The target is the anti-sigma F factor antagonist from Sporomusaceae.

Target sequence: MKISTHVRKEYLVIRAEGEFDVHAADEFKQTVDNALETCGARNLALSFKGVTFIDSSGVGAILSRYKRVQQLGGEVVVMNLQPQVARVLELSGLFRLLKVYQSEKQAFEGA

Starting nanobody binder, numbered sequentially along its chain: EVQLVESGGGLVQAGGSLRLSCVASGITGSNDVMAWYRQPPGNERDWVATILDDVTFDADSVKGRFTVSRDNAKNTLYLQMNSLEPEDTATYYCWDLDHQIWGQGTLVTVSS

Predicted complex (target, then binder):
């Protein structure tokens, strides 16, 4: 899984592509933790346009980062989900914890 | 083959308690993420709670009343339901993420 980061409106934005499985989970968590420390943002935005697959390891990685961000007083949002990934996150109950947007524009320009 | 079998449903009076079980068999990989759902009569299936390893989260409608747990040695997921209300009447299902399968369900009826 390829991961890139940038900061927008107090959000650390993570763009990812590939398969979010056991091989990607630790890299994702490490990348998020390092970037949060460096950028000073409290909120996390997950832009998963290129993510084609997610399993329990990927869901676990998202949940663990959600809890870390919540401890900082921030929120986690997700966007650009492919249908198969959206279904897994929905059935896992994560949509009750995360805000879901179609795009970065919807997430950041609707205020 | 992988199977989930729910049990523990029945008739209970409002204010009562029940403990549901979901026994997983034939698991050939991870079952780290499991969930409880419920389908009230004539309504859609609705999310109740999720467990990932030892971490749980649940719907606002059951928060403080229902507790999800599991015993990995027995491959069993539990739902402890306390302070039951008539609105909790439903067929309860368990779901496993990595195998994307549902159990057959167990009926809970809460009478006033």
């Amino acid at each position: 899984m390829k991961i890139s980061t940038h900061v927008r409106k107090e959000y650390l934005v993570i763009r990812a592509e590939g398969e979010f499985d056991v091989h990607a989970a630790d890299e994702f968590k490490q990348t998020v933790d390092n970037a949060l420390e460096t950028c000073g943002a409290r909120n996390l935005a997950l832009s998963f346009k290129g993510v084609t697959f997610i399993d329990s390891s990927g869901v676990g990685a998202i949940l663990s980062r959600y809890k870390r961000v919540q401890q900082l007083g921030g929120e986690v949002v997700v966007m650009n989900l492919q249908p198969q990934v959206a279904r897994v996150l929905e059935l896992s109950g994560l949509f009750r914890l995360l805000k879901v947007y179609q795009s970065e524009k919807q997430a950041f320009e609707g205020a | 083959e992988v199977q989930l079998v729910e049990s523990g449903g029945g008739l209970v009076q409002a204010g009562g308690s029940l403990r549901l079980s979901c026994v997983a068999s034939g698991i050939t990989g991870s079952n780290d993420v499991m969930a409880w759902y419920r389908q009230p009569p004539g309504n859609e299936r609705d999310w109740v709670a999720t467990i990932l390893d030892d971490v749980t989260f649940d719907a606002d409608s059951v928060k403080g009343r229902f507790t999800v747990s599991r015993d990995n040695a027995k491959n069993t997921l539990y739902l402890q339901m306390n302070s039951l209300e008539p609105e909790d009447t439903a067929t309860y299902y368990c779901w496993d993420l990595d195998h994307q399968i549902w159990g057959q369900g167990t009926l809970v009826t809460v009478s006033s």

Every statement about binding, like every structure described, comes from a computed prediction of the interface and not from a measurement.

Trial 1, D32G+L97V, is predicted to be neutral. In CDR3, the binder's Leu97 rests against target Asp55, Ser56, Val59 and Val88, whereas the shorter valine only grazes this patch. Binder residue 32, in CDR1, brushes target Ser56 as either aspartate or glycine. Nearby, binder Ser30 loses its hydrogen bond to Ser56, while binder Val33 gains a backbone hydrogen bond to that serine and contact with Val59, which may offset the looser fit. The starting design remains the running best.

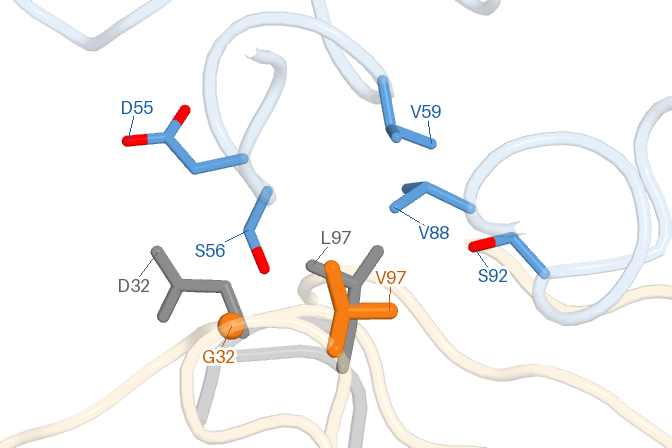
D32G+L97V near target Asp55, Ser56, Val59, Val88 and Ser92, with old side chains in gray, new ones in orange and target residues in blue. Only one of the repeated predictions is pictured each time, with dashes for its possible hydrogen bonds; the description keeps to bonds found in a majority of the models.

In trial 2, A35M+T50S is predicted to impair binding severely, and the variant cannot be placed reliably on the target. Before the changes, binder Ala35 in CDR1 just reaches target Leu91, and binder Thr50 in CDR2 lies against target Ser92 and hydrogen-bonds to its backbone. Methionine may be too long for the space, and serine keeps threonine's hydroxyl but lacks its methyl group. Either change could be responsible.

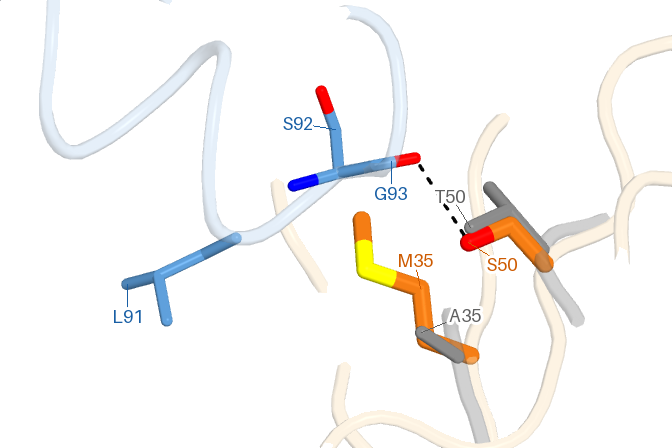
A35M+T50S beside target Leu91, Ser92 and Gly93.

Trial 3, N31S+L52F, is predicted to improve binding and becomes the running best. Binder Leu52 in CDR2 contacts target Val59, Gly60 and Leu63, while Phe52 concentrates on Gly60. Glycine leaves the helix backbone exposed, so a flat ring plausibly suits this spot. Binder Ser31 in CDR1 lightly touches target Ser56, where asparagine has no lasting contact. As in trial 1, binder Val33 engages target Ser56 and Val59 as binder Ser30 loses its hydrogen bond. The gain cannot be assigned to either change alone, and both are carried forward.

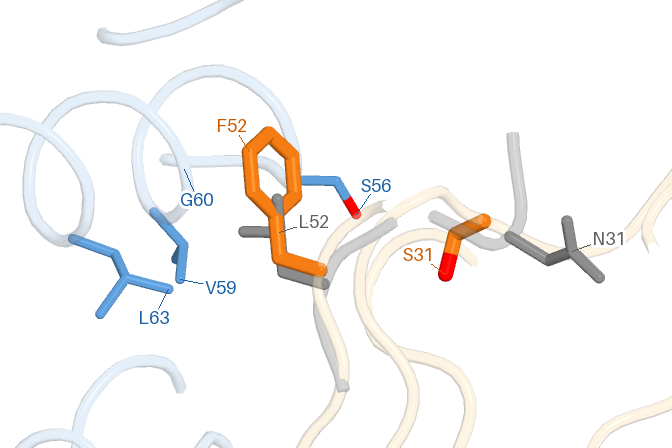
N31S+L52F with target Ser56, Val59, Gly60 and Leu63.

Trial 4, V33W+D98S, comes out far behind in the prediction, with no dependable bound arrangement. Both original binder residues hold target Ser56: Val33 through its backbone hydrogen bond and close packing, and Asp98 in CDR3 through hydrogen bonds to the serine's backbone and side chain. Tryptophan may crowd this site, and a short serine may be unable to reproduce the aspartate's bonds.

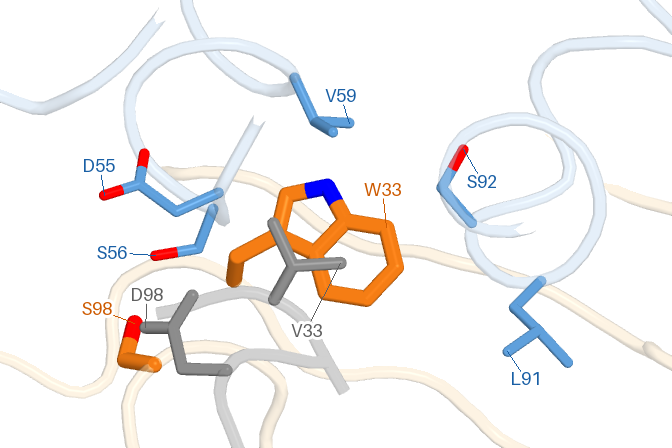
V33W+D98S with target Asp55, Ser56, Val59, Leu91 and Ser92.

In trial 5, T50A+L97H is predicted to be strongly deleterious, and the binder's placement becomes uncertain. Alanine lacks the hydroxyl with which binder Thr50 can bond to the backbone of target Ser92. Histidine puts a polar ring where binder Leu97 meets the nonpolar target residues Val59 and Val88. Both are plausible costs, and the trial does not separate them.

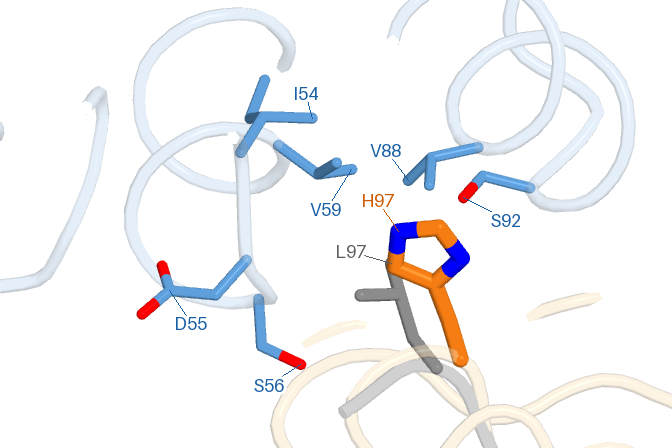
L97H, overlaid on the earlier design's pose, among target Ile54, Asp55, Ser56, Val59, Val88 and Ser92.

For trial 6, S31W+W95K, the prediction is a large impairment of binding, with no well-defined complex. Binder Ser31 sits at the margin near target Ser56, while binder Trp95 in CDR3 covers target Leu91. Replacing that broad aromatic surface with a charged, flexible lysine is a likely cost, although the added bulk at position 31 may also contribute.

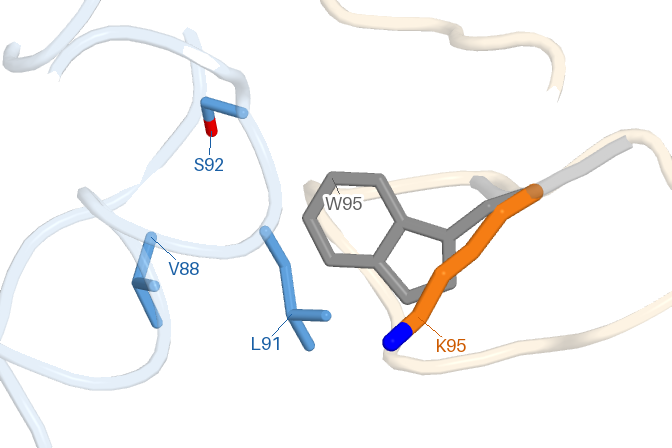
W95K, overlaid on the earlier design's pose, next to target Val88, Leu91 and Ser92.

Trial 7 makes the single change L97F, which is predicted to impair binding severely. The model no longer settles on a binding mode, so the new contacts are unknown. Phenylalanine is nonpolar like leucine, but larger and more rigid. This suggests that the space bounded by target Asp55, Ser56, Val59 and Val88 selects for size and shape, and that hydrophobicity alone is not enough.

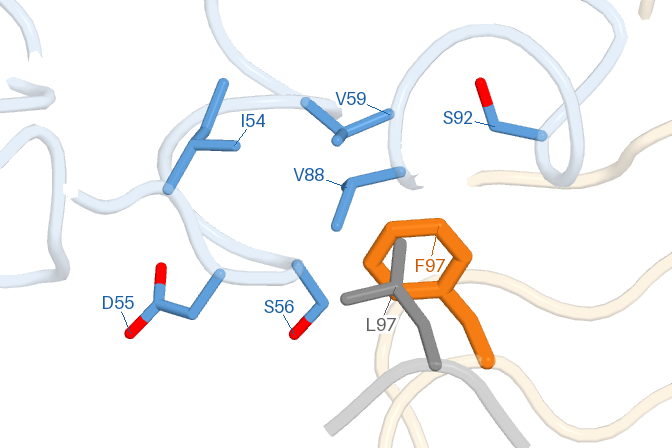
L97F among target Ile54, Asp55, Ser56, Val59, Val88 and Ser92.

In trial 8, L97F+Q100Y falls far behind the running best in the prediction and again leaves the complex unresolved. Binder Gln100 in CDR3 makes only glancing contact with target Val88. Because L97F alone produces a large predicted loss, it is sufficient to explain this result. Tyrosine at position 100 does not rescue it, and its own effect is unknown.

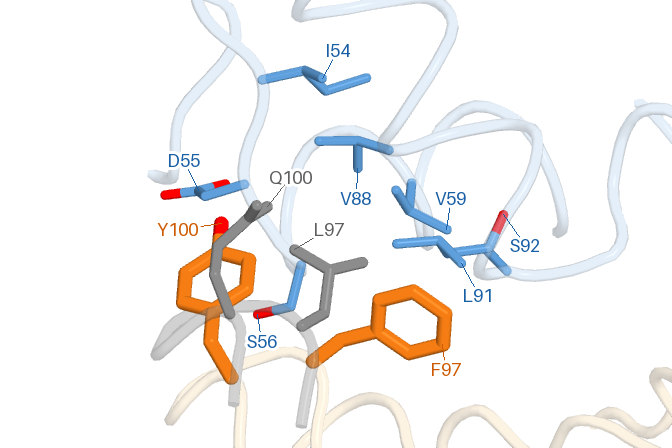
L97F+Q100Y near target Asp55, Ser56, Val59, Val88, Leu91 and Ser92.

Trial 9, D32H, is predicted to be neutral and is not kept. Binder residue 32 skims target Ser56 with either side chain, consistent with a peripheral position that does not need a negative charge. Elsewhere, binder Phe52 gains contact with Ser56, binder Thr50 loses its packing against target Ser92, and the salt bridge from binder Asp46 to target Arg96 disappears, with no clear net effect.

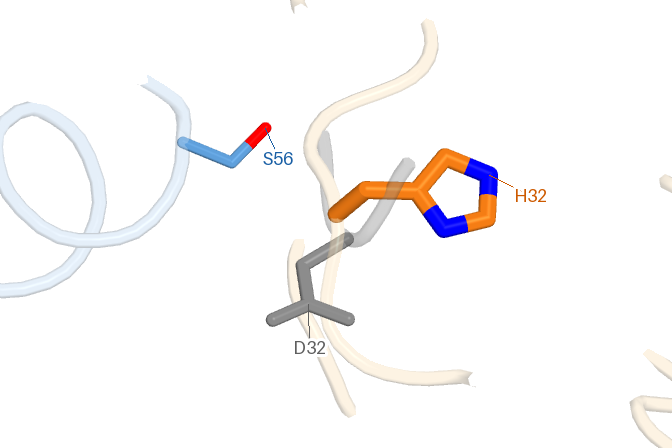
D32H beside target Ser56.

Trial 10, T50D+Q100E, is predicted to be strongly deleterious. Binder Asp50 loses threonine's hydrogen bond to the backbone of target Ser92 and sits only loosely near target Leu63, Ser92, Gly93 and Leu94. A carboxylate is probably costly in these uncharged surroundings, and unlike a hydroxyl it cannot donate a hydrogen bond. Binder Glu100 also gives up glutamine's faint contact with target Val88, so position 50 is the likelier cause but is not isolated.

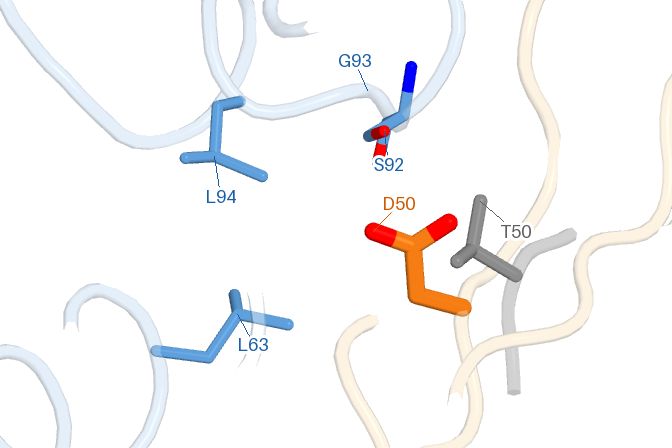
T50D with target Leu63, Ser92, Gly93 and Leu94.

With L97K+D98L, trial 11 comes out far behind in the prediction and yields no trustworthy placement. The changes reverse the polarity of two neighboring binder residues. Lysine brings a charge to the position facing target Val59 and Val88, while leucine has no side-chain groups to hydrogen-bond with target Ser56. Removing binder Asp98 should relieve repulsion from target Asp55, but any such benefit appears to be outweighed.

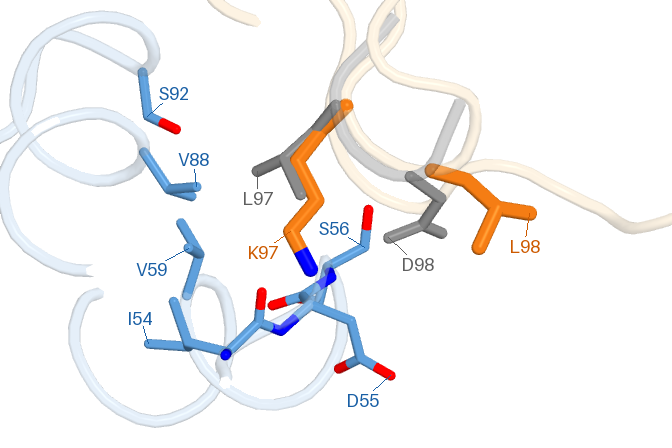
L97K+D98L, overlaid on the earlier design's pose, near target Asp55, Ser56, Val59 and Val88.

In trial 12, V55L is predicted to be beneficial and joins the running best. Binder Val55 in CDR2 lies against target Leu63 and Lys67. The longer leucine shifts to target Ser64 on the same helix, and binder Phe57 picks up the contact with Lys67. The benefit belongs to this single change, and may arise because the two binder side chains together cover more of the helix.

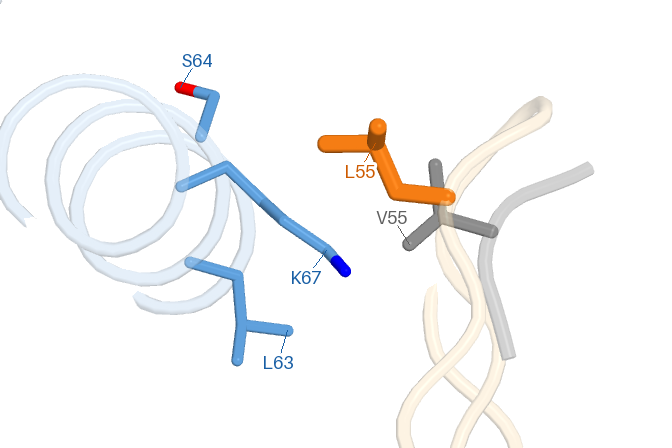
V55L alongside target Leu63, Ser64 and Lys67.

Trial 13, V33H+L97K, is predicted to impair binding greatly, and no reliable complex emerges. In the running best, binder Val33 and Leu97 both press against target Ser56 and Val59. The changes replace two aliphatic side chains with a polar ring and a long cation, which probably suit this close-packed patch poorly. Their separate contributions are unknown.

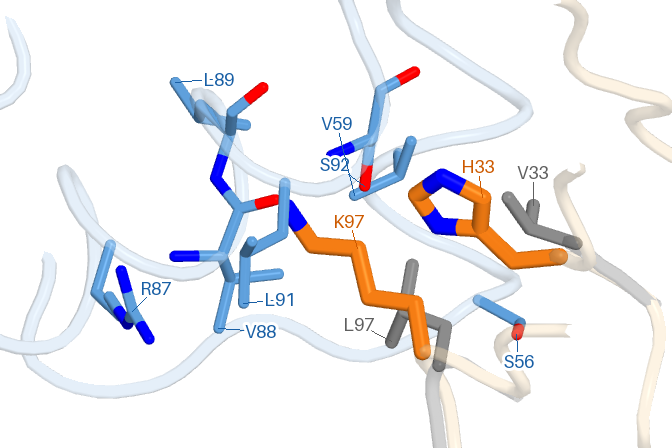
V33H+L97K, overlaid on the earlier design's pose, near target Ser56, Val59, Val88, Leu91 and Ser92.

In trial 14, H99S is predicted to be deleterious. Neither side chain at this CDR3 position makes a persistent contact with the target, so direct contacts do not explain the result. The variant does lose the backbone hydrogen bond from binder Val33 to target Ser56 and the salt bridge from binder Asp46 to target Arg96. His99 may therefore act indirectly, by supporting the loop's shape or the binder's orientation.

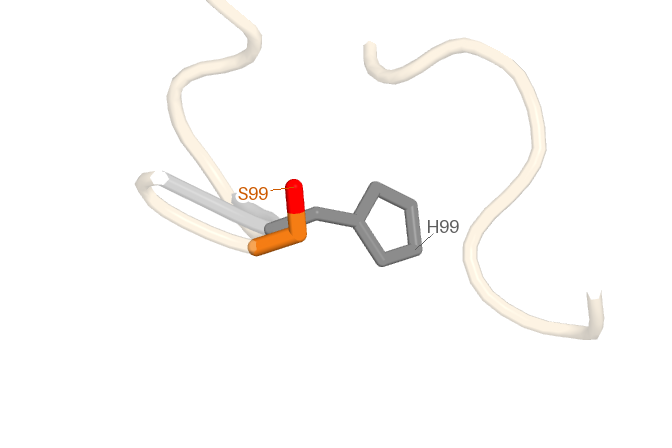
H99S on the binder, with no target residue close enough to be drawn.

Trial 15, D32H+D53E, comes out ahead in the prediction, and both changes enter the running best. Binder residue 32 still only brushes target Ser56, and binder residue 53 in CDR2 has no stable target contact as aspartate or glutamate. The contacts thus offer no explanation. The neutral result for D32H in trial 9 points toward D53E or the combination, but that trial lacks V55L, and D53E is not tested alone.

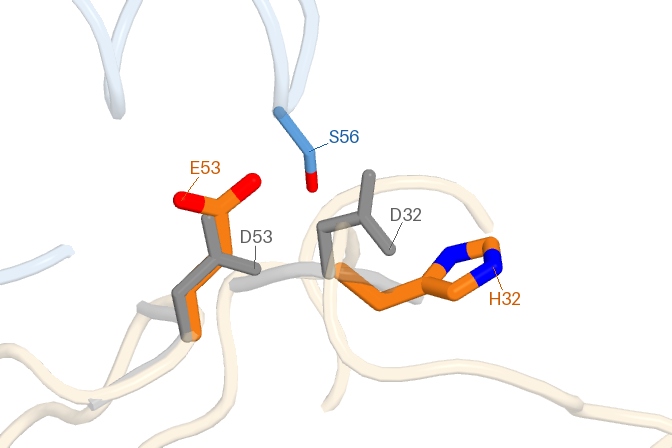
D32H+D53E with target Ser56.

Trial 16, F52Y+L97I, is predicted to impair binding. Binder Tyr52 keeps the contact with target Gly60 and adds Ser64. Binder Ile97 meets target Ser56 and Ser92 but gives up leucine's packing against Asp55, Val59 and Val88. Binder Val33 also loses its hydrogen bond to Ser56, and binder Trp95 its contact with Ser92. Isoleucine branches closer to the backbone and may fill the site less well. However, valine is tolerated in trial 1 on a different background, so the tyrosine may share the responsibility.

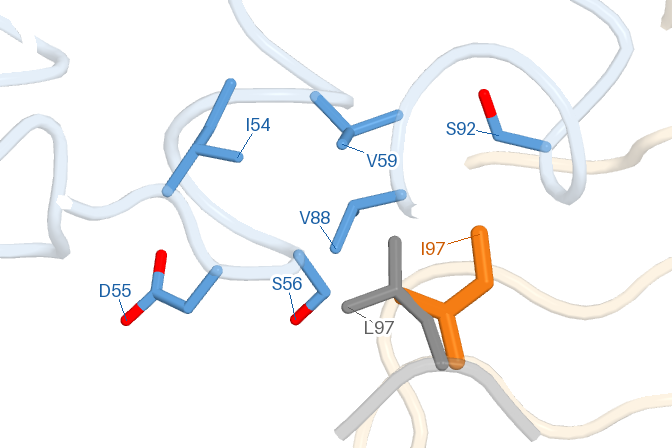
L97I among target Ile54, Asp55, Ser56, Val59, Val88 and Ser92.

In trial 17, F52H+D98N leaves predicted binding about the same, and neither change is kept. Binder His52 lies on target Gly60 as phenylalanine does, consistent with a preference for a flat ring. Binder Asn98 retains both hydrogen bonds to target Ser56, packs less closely against it, and removes the like charge beside target Asp55. The hydrogen bonds seem to matter more than the charge, although opposing effects of the two changes could cancel.

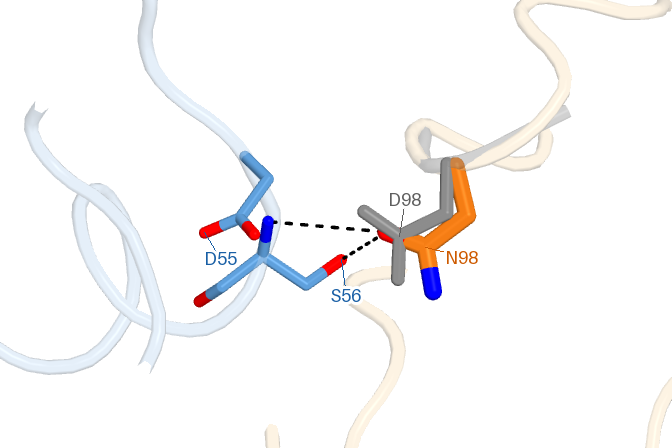
D98N next to target Asp55 and Ser56.

Trial 18, L55F+F57L, comes out behind in the prediction. Binder Phe57 in CDR2 spans target Leu63, Tyr66, Lys67 and the target's own Leu97, whereas leucine at this position loses Tyr66 and Lys67. Binder Phe55 takes up Lys67 but leaves target Ser64. Binder Thr50 regains packing against target Ser92, while binder Asp46 and Trp47 lose their contacts with target Arg96 and Leu97, respectively. The ring appears better placed at position 57 than at 55, though neither change is isolated.

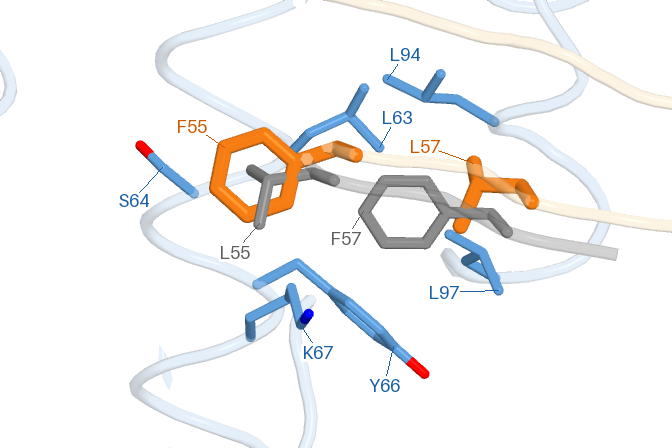
L55F+F57L with target Leu63, Ser64, Tyr66, Lys67, Leu94 and Leu97.

In trial 19, F52N is predicted to be deleterious. Binder Asn52 only grazes target Gly60 and Leu63, in place of the ring's close contact with Gly60. Binder Val33 and Asp98 each lose a hydrogen bond to target Ser56, and binder Leu97 loses contact with target Asp55. A small polar side chain seems unable to cover the glycine, and the neighboring contacts may loosen as a result.

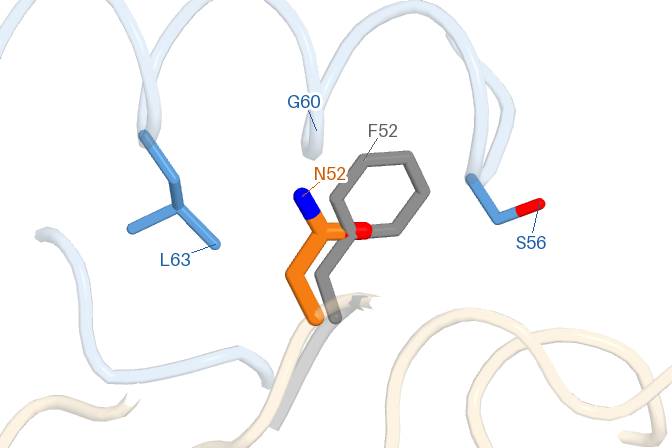
F52N beside target Ser56, Gly60 and Leu63.

The overall best design is that of trial 15, which carries N31S+D32H+L52F+D53E+V55L. It comes out far ahead of the starting design in the prediction, and its interface is modelled with confidence.

Final sequence: EVQLVESGGGLVQAGGSLRLSCVASGITGSSHVMAWYRQPPGNERDWVATIFEDLTFDADSVKGRFTVSRDNAKNTLYLQMNSLEPEDTATYYCWDLDHQIWGQGTLVTVSS

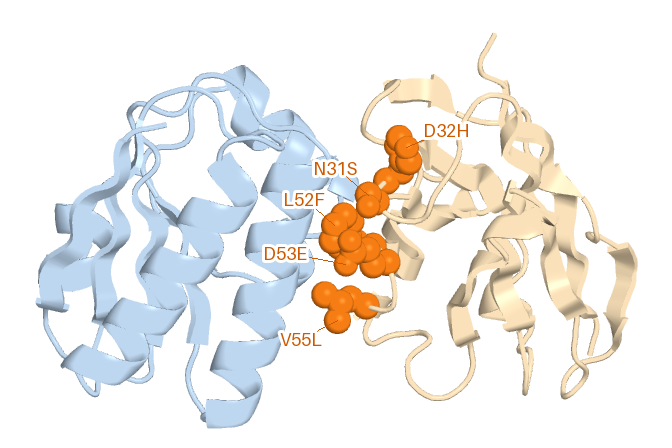
The whole final complex, with the target in pale blue, the binder in pale orange and the side chains that differ from the start as orange spheres.

The predictions favor a binder that combines hydrogen bonds to target Ser56 with closely fitted aliphatic side chains around it. Binder Val33 and Leu97 supply the packing, with Leu97 reaching across to target Val88. The hydrogen bonds come from the Val33 backbone and from binder position 98, where aspartate serves and asparagine appears acceptable. Along the target helix from Gly60 to Lys67, the favored binder has a flat ring at position 52, leucine at 55 and phenylalanine at 57.

Around target Leu91, the favored design retains the binder's aromatic Tyr37, Trp95 and Trp102, and its Tyr37 and Thr50 hydrogen-bond to the target backbone at Leu91 and Ser92. Binder Trp47 covers target Gly93, Arg96 and Leu97, and binder Asp46 pairs with Arg96. Residues without direct contacts also count, since the predictions favor keeping binder His99 and pairing His32 with Glu53.

The clearest changes to avoid, each tested alone, are L97F, F52N and H99S. With less certainty, because they occur only in pairs, the predictions also disfavor polar or charged residues at binder position 97, large rings at 33, lysine at 95, serine or leucine at 98, and serine, alanine or aspartate in place of Thr50.